Substitutions in an antibody Fv against a NIL domain-containing protein

The target was a NIL domain-containing protein from Actinomycetota, possibly a single domain of it: MTTSQRLFVSFPEALVDRPMVYEIIKRFDVIPSIRRANVEEHSGWTILEISGEAQSIADSIAYLEELGCTVNQMEGDVLQG

The starting binder was an antibody Fv: VH: EVQLLESGGGLVQPGGSLRLSCAVSGITFGYYVDNWVRQAPGKGLEWIGIITQFGELSYATWAKGRFTISRDNSKNTVYLQMNSLRAEDTAVYYCAREDTGPGSSFGMYLWGQGTLVTVSS VL: DIQMTQSPSSVSASVGDRVTITCQSSPSISSSGLSWYQQKPGKAPKLLIYEASSLQSGVPSRFSGSGSGTDFTLTISSLQPEDFATYYCGGEDKLSATLTFGGGTKVEIK

This is the structural model for those sequences.
Amino acid sequence: MTTSQRLFVSFPEALVDRPMVYEIIKRFDVIPSIRRANVEEHSGWTILEISGEAQSIADSIAYLEELGCTVNQMEGDVLQG
Amino acid sequence: EVQLLESGGGLVQPGGSLRLSCAVSGITFGYYVDNWVRQAPGKGLEWIGIITQFGELSYATWAKGRFTISRDNSKNTVYLQMNSLRAEDTAVYYCAREDTGPGSSFGMYLWGQGTLVTVSS
Amino acid sequence: DIQMTQSPSSVSASVGDRVTITCQSSPSISSSGLSWYQQKPGKAPKLLIYEASSLQSGVPSRFSGSGSGTDFTLTISSLQPEDFATYYCGGEDKLSATLTFGGGTKVEIK
Repeated sequence: MTTSQRLFVSFPEALVDRPMVYEIIKRFDVIPSIRRANVEEHSGWTILEISGEAQSIADSIAYLEELGCTVNQMEGDVLQG
Repeated sequence: EVQLLESGGGLVQPGGSLRLSCAVSGITFGYYVDNWVRQAPGKGLEWIGIITQFGELSYATWAKGRFTISRDNSKNTVYLQMNSLRAEDTAVYYCAREDTGPGSSFGMYLWGQGTLVTVSS
Repeated sequence: DIQMTQSPSSVSASVGDRVTITCQSSPSISSSGLSWYQQKPGKAPKLLIYEASSLQSGVPSRFSGSGSGTDFTLTISSLQPEDFATYYCGGEDKLSATLTFGGGTKVEIK
């Protein structure tokens, strides 16, 4: 079953040149989409939408965190306003 | 219903500084980014920058160094700090919100009424 | 920062006319980063169209958007008296999280 999750990801300078999007595709067979990004010389952030199997998305998040990213997940406990 | 209200505008001399506030009222759930946009009298819209709810930033190139966006989530308020003000900074300043949550498409769907900043000797 | 060139700068039209406004970006941008706004005198802008062609909730169906790459169009199929306003496109560079507005098009009703 394919689902999707939108993430706020920030990363330090050591990861700015690392091909993390390619790595999660190859490792976990997910389809990432960059919704918005700001990548600077010493840091970066992105709003990243990842589609795939729920476990593959979870594994992708864990991988990004293990590399040193800060990942803020969008959760489902939101009142419609 | 969520509403945005800018404040802090007024008359300031060239070289001066001013901090604008964008107060968010109503219950906010989900994920969003907030923008500052200005409009000089009789002129078009000019984007200044954004801040995410997590404090991540982007600025128009012309604004970097002089303008700083920040937020205080305990007060539900976004700020625009403007330094070294010039006559050409005279404008109405708006804050505007985008919904960045799952399934939403970006766009400034919610705007405040604006606050006037006049930079004059 | 991207550049957005909007034309025409003004148009004078009658009720019932079809009005077409264009924006050109330099460089090319994703359609998902192109939006259109309406602003009436003394008021804040109002979002009309997002993702180049999707209609914002509450916006009349006479408004439509199209285009991709460098060329984008806002069309008002049958101009109404309440459509007197200035229209702006907004183009986003999604890889720097920056936005640029076009210069605006003032629509005047004869």

The site lay across the target's strands and an adjoining loop. The strands presented basic R6, R35 and R36 beside hydrophobic F8, W45 and I47, and the loop ran from M74 to Q80. Binder residues are marked VH or VL, and those without a chain label belong to the target. Numbering is sequential along each chain and follows no antibody scheme.

All structures and outcomes here were computed, and none was checked by experiment. Each step was made on the best design so far, called the incumbent, and compared with it.

Step 1 combined VH F29→Y + VH S58→D. In CDR-H1, VH F29 rested against V78 and L79, while VH S58 in CDR-H2 only grazed N38 and W45. The calculation disfavored the pair, and it was dropped. No reliable pose emerged, so the cost could not be traced to either the added hydroxyl or the new negative charge.

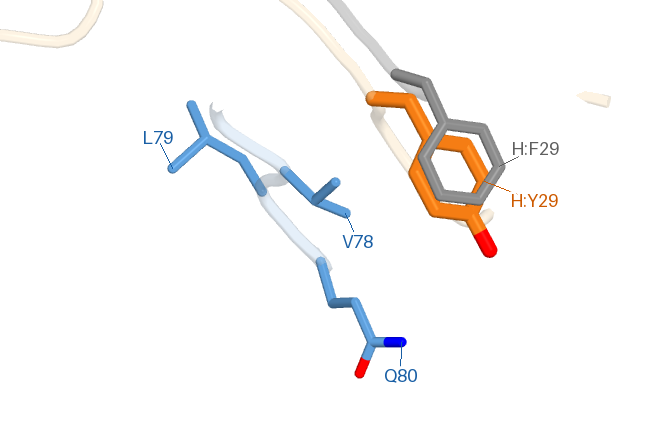
VH F29→Y is shown with the old side chain in gray, the new one in orange, and target residues V78, L79 and Q80 in blue. Throughout, dashed lines are the polar contacts of just the one model drawn; the description keeps to bonds found in a majority of the models.

Step 2 was VL A97→V. This CDR-L3 alanine lay against R36 and W45, and its backbone hydrogen-bonded to that of A37. The modelled interaction became weaker, and the alanine stayed. The variant could not be placed with confidence, but paired backbones hold two chains close together, and there may have been too little room for a branched side chain.

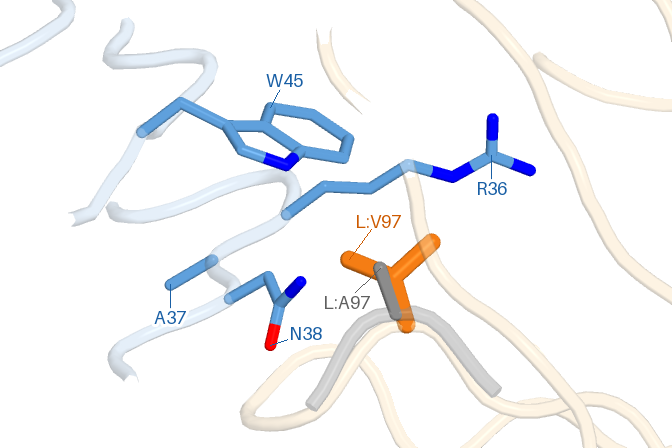
VL A97→V is shown with target residues R36, A37, N38 and W45.

Step 3, VH F106→Y, added a hydroxyl to the CDR-H3 ring that lay against R35 and R36. The variant was inferior by the score and was discarded. Its binding geometry was uncertain. An aromatic ring can pack well along arginine side chains, and the hydroxyl may have crowded that fit or been buried without a partner.

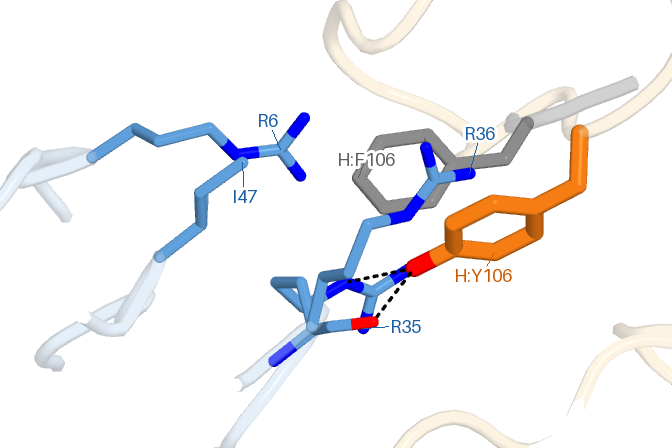
VH F106→Y is shown with target residues R6, R35, R36 and I47.

Step 4 paired VH I50→T + VH F106→I. The isoleucine in CDR-H2 touched W45, and the phenylalanine met R35 and R36. This pair was strongly disfavored by the calculation, which gave no dependable pose. Shrinking both side chains plausibly removed packing from two parts of the site, although their shares of the loss could not be separated.

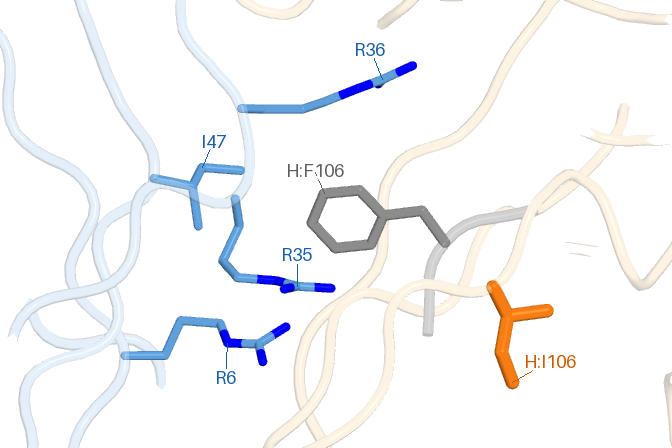
VH F106→I is shown with target residues R6, R35, R36 and I47.

Step 5 introduced VH G103→V + VL E51→D. The CDR-H3 glycine brushed R6, and the CDR-L2 glutamate formed a salt bridge with R35. By the score, the result was inferior to the incumbent. With no trustworthy pose, the cause remained open: valine may have restricted a turn that needed glycine's flexibility, or the shorter aspartate may have fallen short of R35.

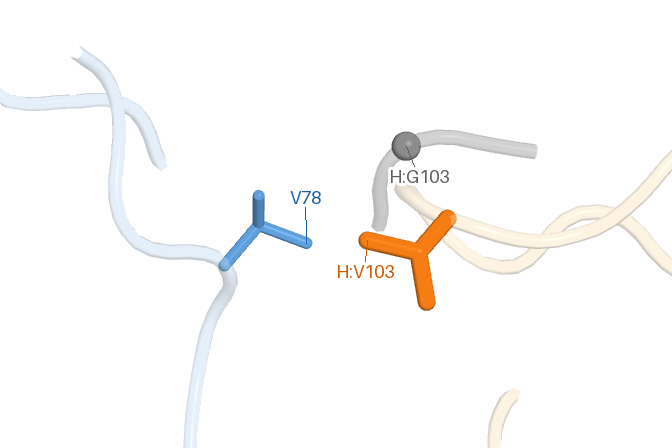
VH G103→V is shown with target residue V78.

Step 6 altered CDR-H3 with VH E98→D + VH T100→E. VH E98 formed a salt bridge with R36, while VH T100 touched I47 and hydrogen-bonded to R6 through its backbone. The modelled interaction was essentially unchanged, and neither substitution was kept. Those contacts all survived, and VH E100 added salt bridges to R6, R35 and R36. Elsewhere, VH Y31 gained packing on R6 and Q73 but lost its hydrogen bond to the E75 backbone, and VL K94 came near the like charge of R36. These shifts, or the cost of stripping water from charged groups, may have cancelled the benefit of the new bridges.

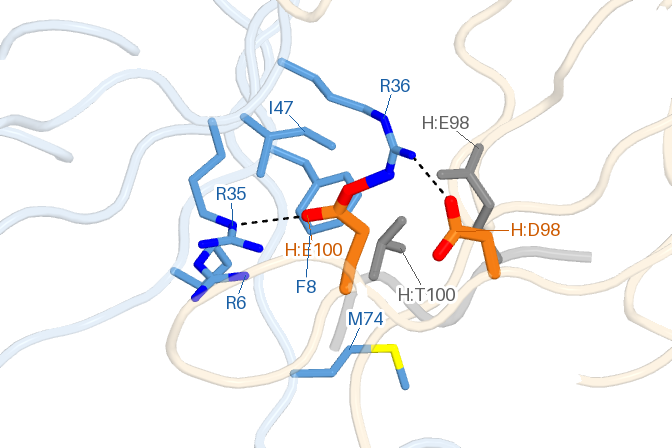
VH E98→D + VH T100→E are shown with target residues including R6, R35, R36 and I47.

Step 7 was VL S96→T, at a CDR-L3 residue whose backbone paired with that of A37. The calculation showed no real preference, so serine remained. Threonine made the same hydrogen bond, and its extra methyl group probably mattered little to a contact made by the main chain.

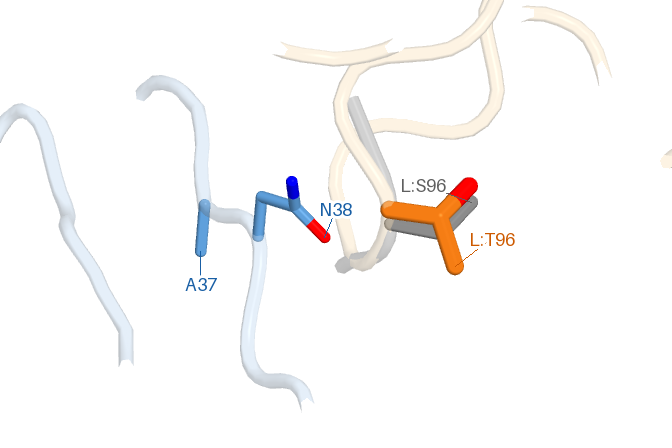
VL S96→T is shown with target residues A37 and N38.

Step 8 joined VH T100→R + VL K94→R. The threonine contacted R6 and I47. The CDR-L3 lysine hydrogen-bonded to the backbones of R35 and A37, with its charge close to that of R35. The modelled interaction became much weaker, and no convincing pose was found. A bulky cation at VH 100 would probably be repelled by R6, R35 and R36, but the VL substitution could also have contributed.

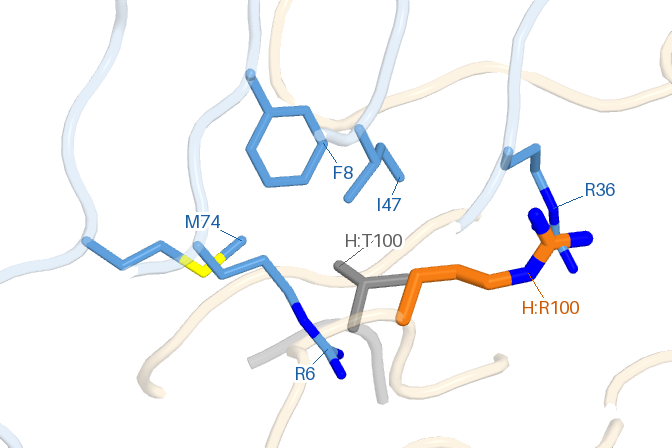
VH T100→R is laid onto the incumbent's pose, with target residues R6, F8, R36, I47 and M74.

Step 9, VL K94→P, removed the lysine that bonded to the R35 and A37 backbones. The variant was about level by the score and was not adopted. Proline preserved the backbone pairing with A37, but both the hydrogen bond to R35 and the like-charge contact disappeared, perhaps offsetting each other. VH Y31 also lost its bond to the E75 backbone.

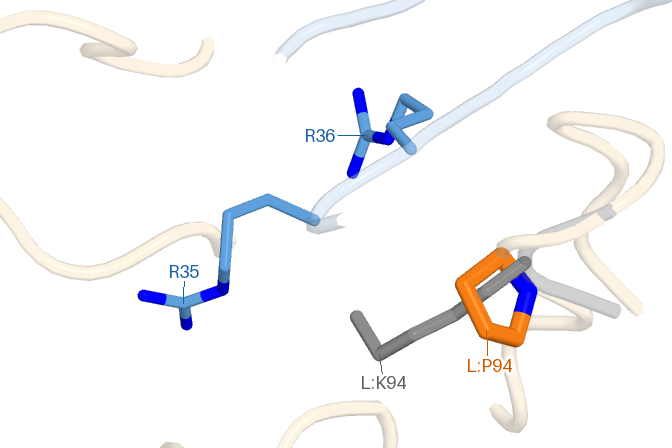
VL K94→P is shown with target residues R35 and R36.

Step 10, VH F29→R, replaced the ring resting on V78 and L79 with a long, charged side chain. The calculation favored it, and this variant became the incumbent. The arginine made no persistent contact with the target, so the contacts did not explain the gain. A longer-range attraction to the acidic E75 and D77 was one possibility.

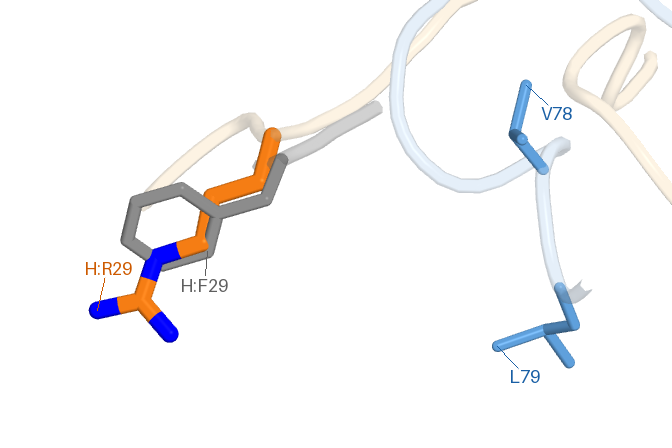
VH F29→R is shown with target residues V78 and L79.

Step 11 combined VH Y31→L + VH F54→M. The CDR-H1 tyrosine touched M74 and hydrogen-bonded to the backbones of Q73 and E75, and the CDR-H2 phenylalanine lay against F8 and N72. The pair proved far inferior by the score and left no reliable structure to inspect. Leucine could not supply side-chain hydrogen bonds, and methionine lacked a flat face to set against F8. Either loss, or both, may have been responsible.

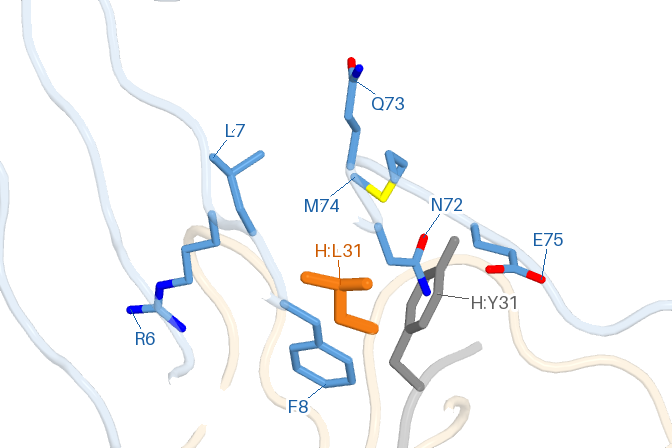
VH Y31→L is shown with target residues including F8, Q73, M74 and E75.

Step 12 was VH F106→M. In the incumbent, this phenylalanine contacted I47 as well as R35 and R36. The modelled interaction weakened, and phenylalanine was retained. Methionine reached only R35. Although VH Y31 gained contacts with R6, F8 and the M74 backbone, VH E56 parted from F8, VH T100 from I47 and VH P102 from M74. Together with the tyrosine and isoleucine variants, this suggested that a broad ring without a polar tip best seated CDR-H3.

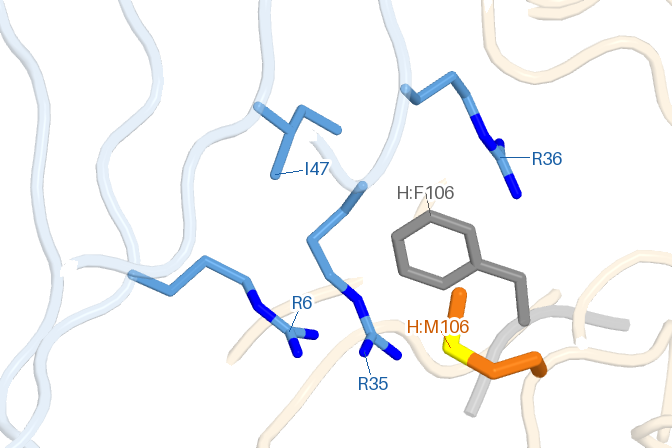
VH F106→M is shown with target residues R6, R35, R36 and I47.

Step 13 brought together VH P102→E + VL A97→V. The CDR-H3 proline touched M74, and the alanine sat against R36 and W45 while pairing with the A37 backbone. The calculation disfavored the combination and could not settle on a pose. Because VL A97→V had already been unfavorable alone, the result said little about the loss of the proline.

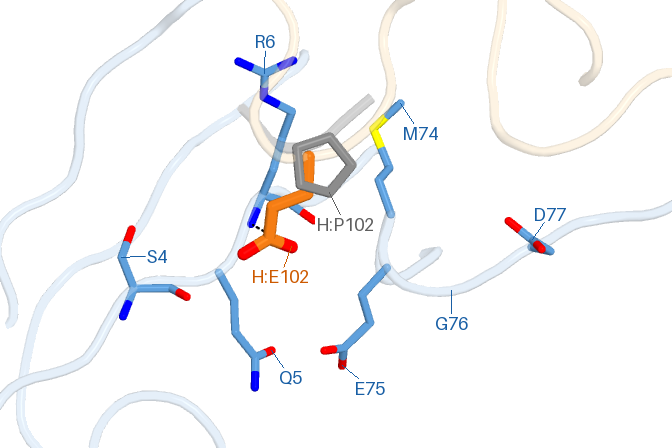
VH P102→E is shown with target residues including R6, M74, E75 and D77.

Step 14, VH Y31→E, exchanged the tyrosine that touched M74 and bonded to the Q73 and E75 backbones. The variant was superior by the score, and the substitution was carried forward alongside VH R29. Glutamate still lay against M74 but now bonded to the backbones of E75 and G76, while VH R29 came to rest on D77. A carboxylate is well suited to accepting hydrogen bonds from neighboring backbone amides, which may have steadied the target loop.

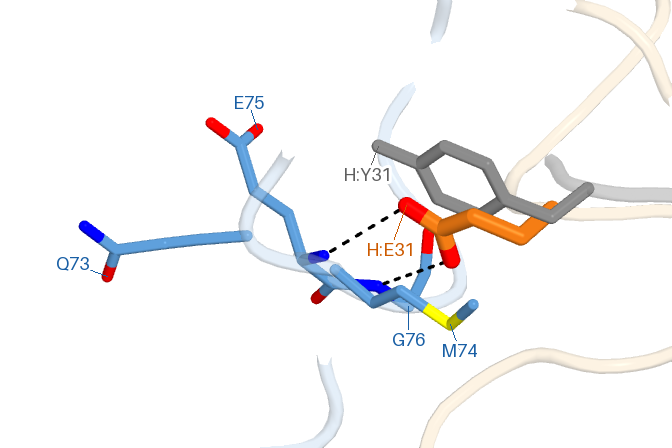
VH Y31→E is shown with target residues Q73, M74, E75 and G76.

Step 15 paired VH V33→I + VH T100→V. The CDR-H1 valine scarcely reached R36, and the threonine touched I47 and bonded to R6 through its backbone. The modelled interaction grew stronger, and both substitutions entered the incumbent. VH I33 now packed against R36, and VH V100 kept the threonine's contacts while adding F8. Along the target loop, VH R29 met L79, and backbone hydrogen bonds joined VH T28 to Q80 and VH G30 to V78. VH E56 lost its contact with F8. Fuller nonpolar packing was a likely reason for the gain, but neither substitution was tested alone.

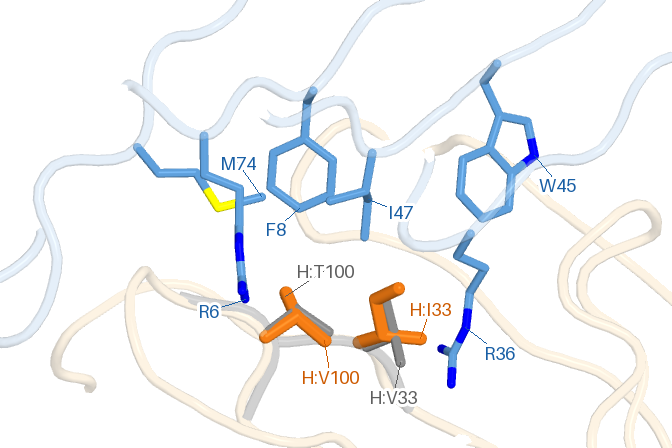
VH V33→I + VH T100→V are shown with target residues including R6, F8, R36 and I47.

Step 16 made VH R29→K + VL E51→Q. The arginine lay against D77 and L79, whereas the glutamate by now had only a glancing contact with R35. The calculation scarcely distinguished the variant from the incumbent, which stayed. Lysine kept the contact with D77 but not L79, glutamine had no lasting partner, and VH S58 drew away from N38. Either basic residue seemed acceptable at VH 29, and the charge at VL 51 appeared dispensable in this design.

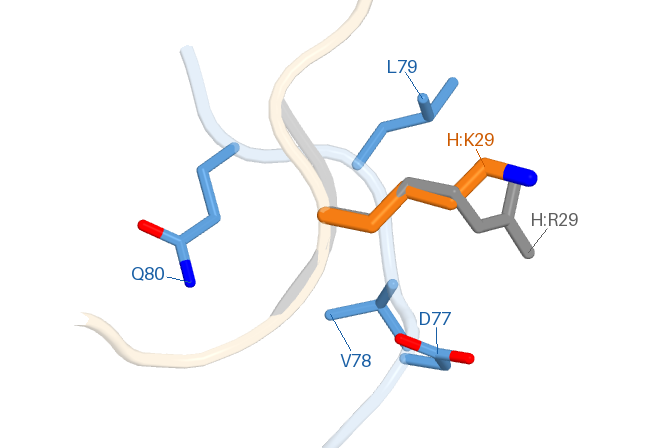
VH R29→K is shown with target residues D77, V78, L79 and Q80.

Step 17 was VH T28→S, at a CDR-H1 threonine that lay against Q80 and paired with its backbone. The modelled interaction held about steady, and threonine was kept. Serine made no stable contact, VH I27 left L79, and VH G30 lost its hydrogen bonds to V78 and Q80. That these losses cost so little suggested that the far end of the target loop contributed only modestly.

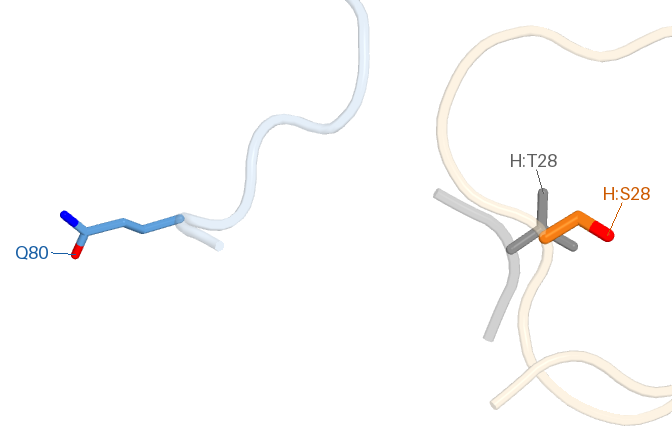
VH T28→S is shown with target residue Q80.

The best design overall was the incumbent from step 15, carrying VH F29→R + VH Y31→E + VH V33→I + VH T100→V with VL unchanged. It was far superior to the starting Fv by the score, and its interface was predicted with confidence.

Its sequence was: VH: EVQLLESGGGLVQPGGSLRLSCAVSGITRGEYIDNWVRQAPGKGLEWIGIITQFGELSYATWAKGRFTISRDNSKNTVYLQMNSLRAEDTAVYYCAREDVGPGSSFGMYLWGQGTLVTVSS VL: DIQMTQSPSSVSASVGDRVTITCQSSPSISSSGLSWYQQKPGKAPKLLIYEASSLQSGVPSRFSGSGSGTDFTLTISSLQPEDFATYYCGGEDKLSATLTFGGGTKVEIK

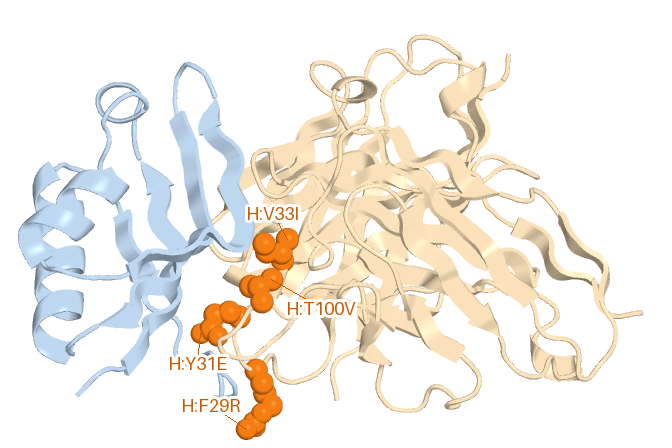
The whole final complex is shown with the target in pale blue, the binder in pale orange and the side chains that differ from the start as orange spheres.

Over the target's strands, the predictions favored close, largely nonpolar packing. Phenylalanine at VH 106, against R35, R36 and I47, was preferred to every replacement tried. Isoleucine at VH 33 and valine at VH 100 were favored together, covering R36, F8 and I47. VH I50 and VH F54 covered W45 and F8, and acidic VH E98 and VL E92 bridged to R36, although their separate contributions were not established. VL 94, 96 and 97 held A37 through their backbones, with some freedom of side chain at the first two and a preference for small alanine at the third.

Toward the target loop, the predictions favored glutamate at VH 31, bonding to the E75 and G76 backbones, and a basic residue at VH 29 near D77. They argued against valine at VL 97 and against removing or hydroxylating the ring at VH 106. Paired substitutions gave less certain warnings against arginine at VH 100, leucine at VH 31, valine at VH 103 and reduced packing at VH 50 or VH 54. Extra salt bridges to the target's arginines brought no predicted advantage in the one variant that made them.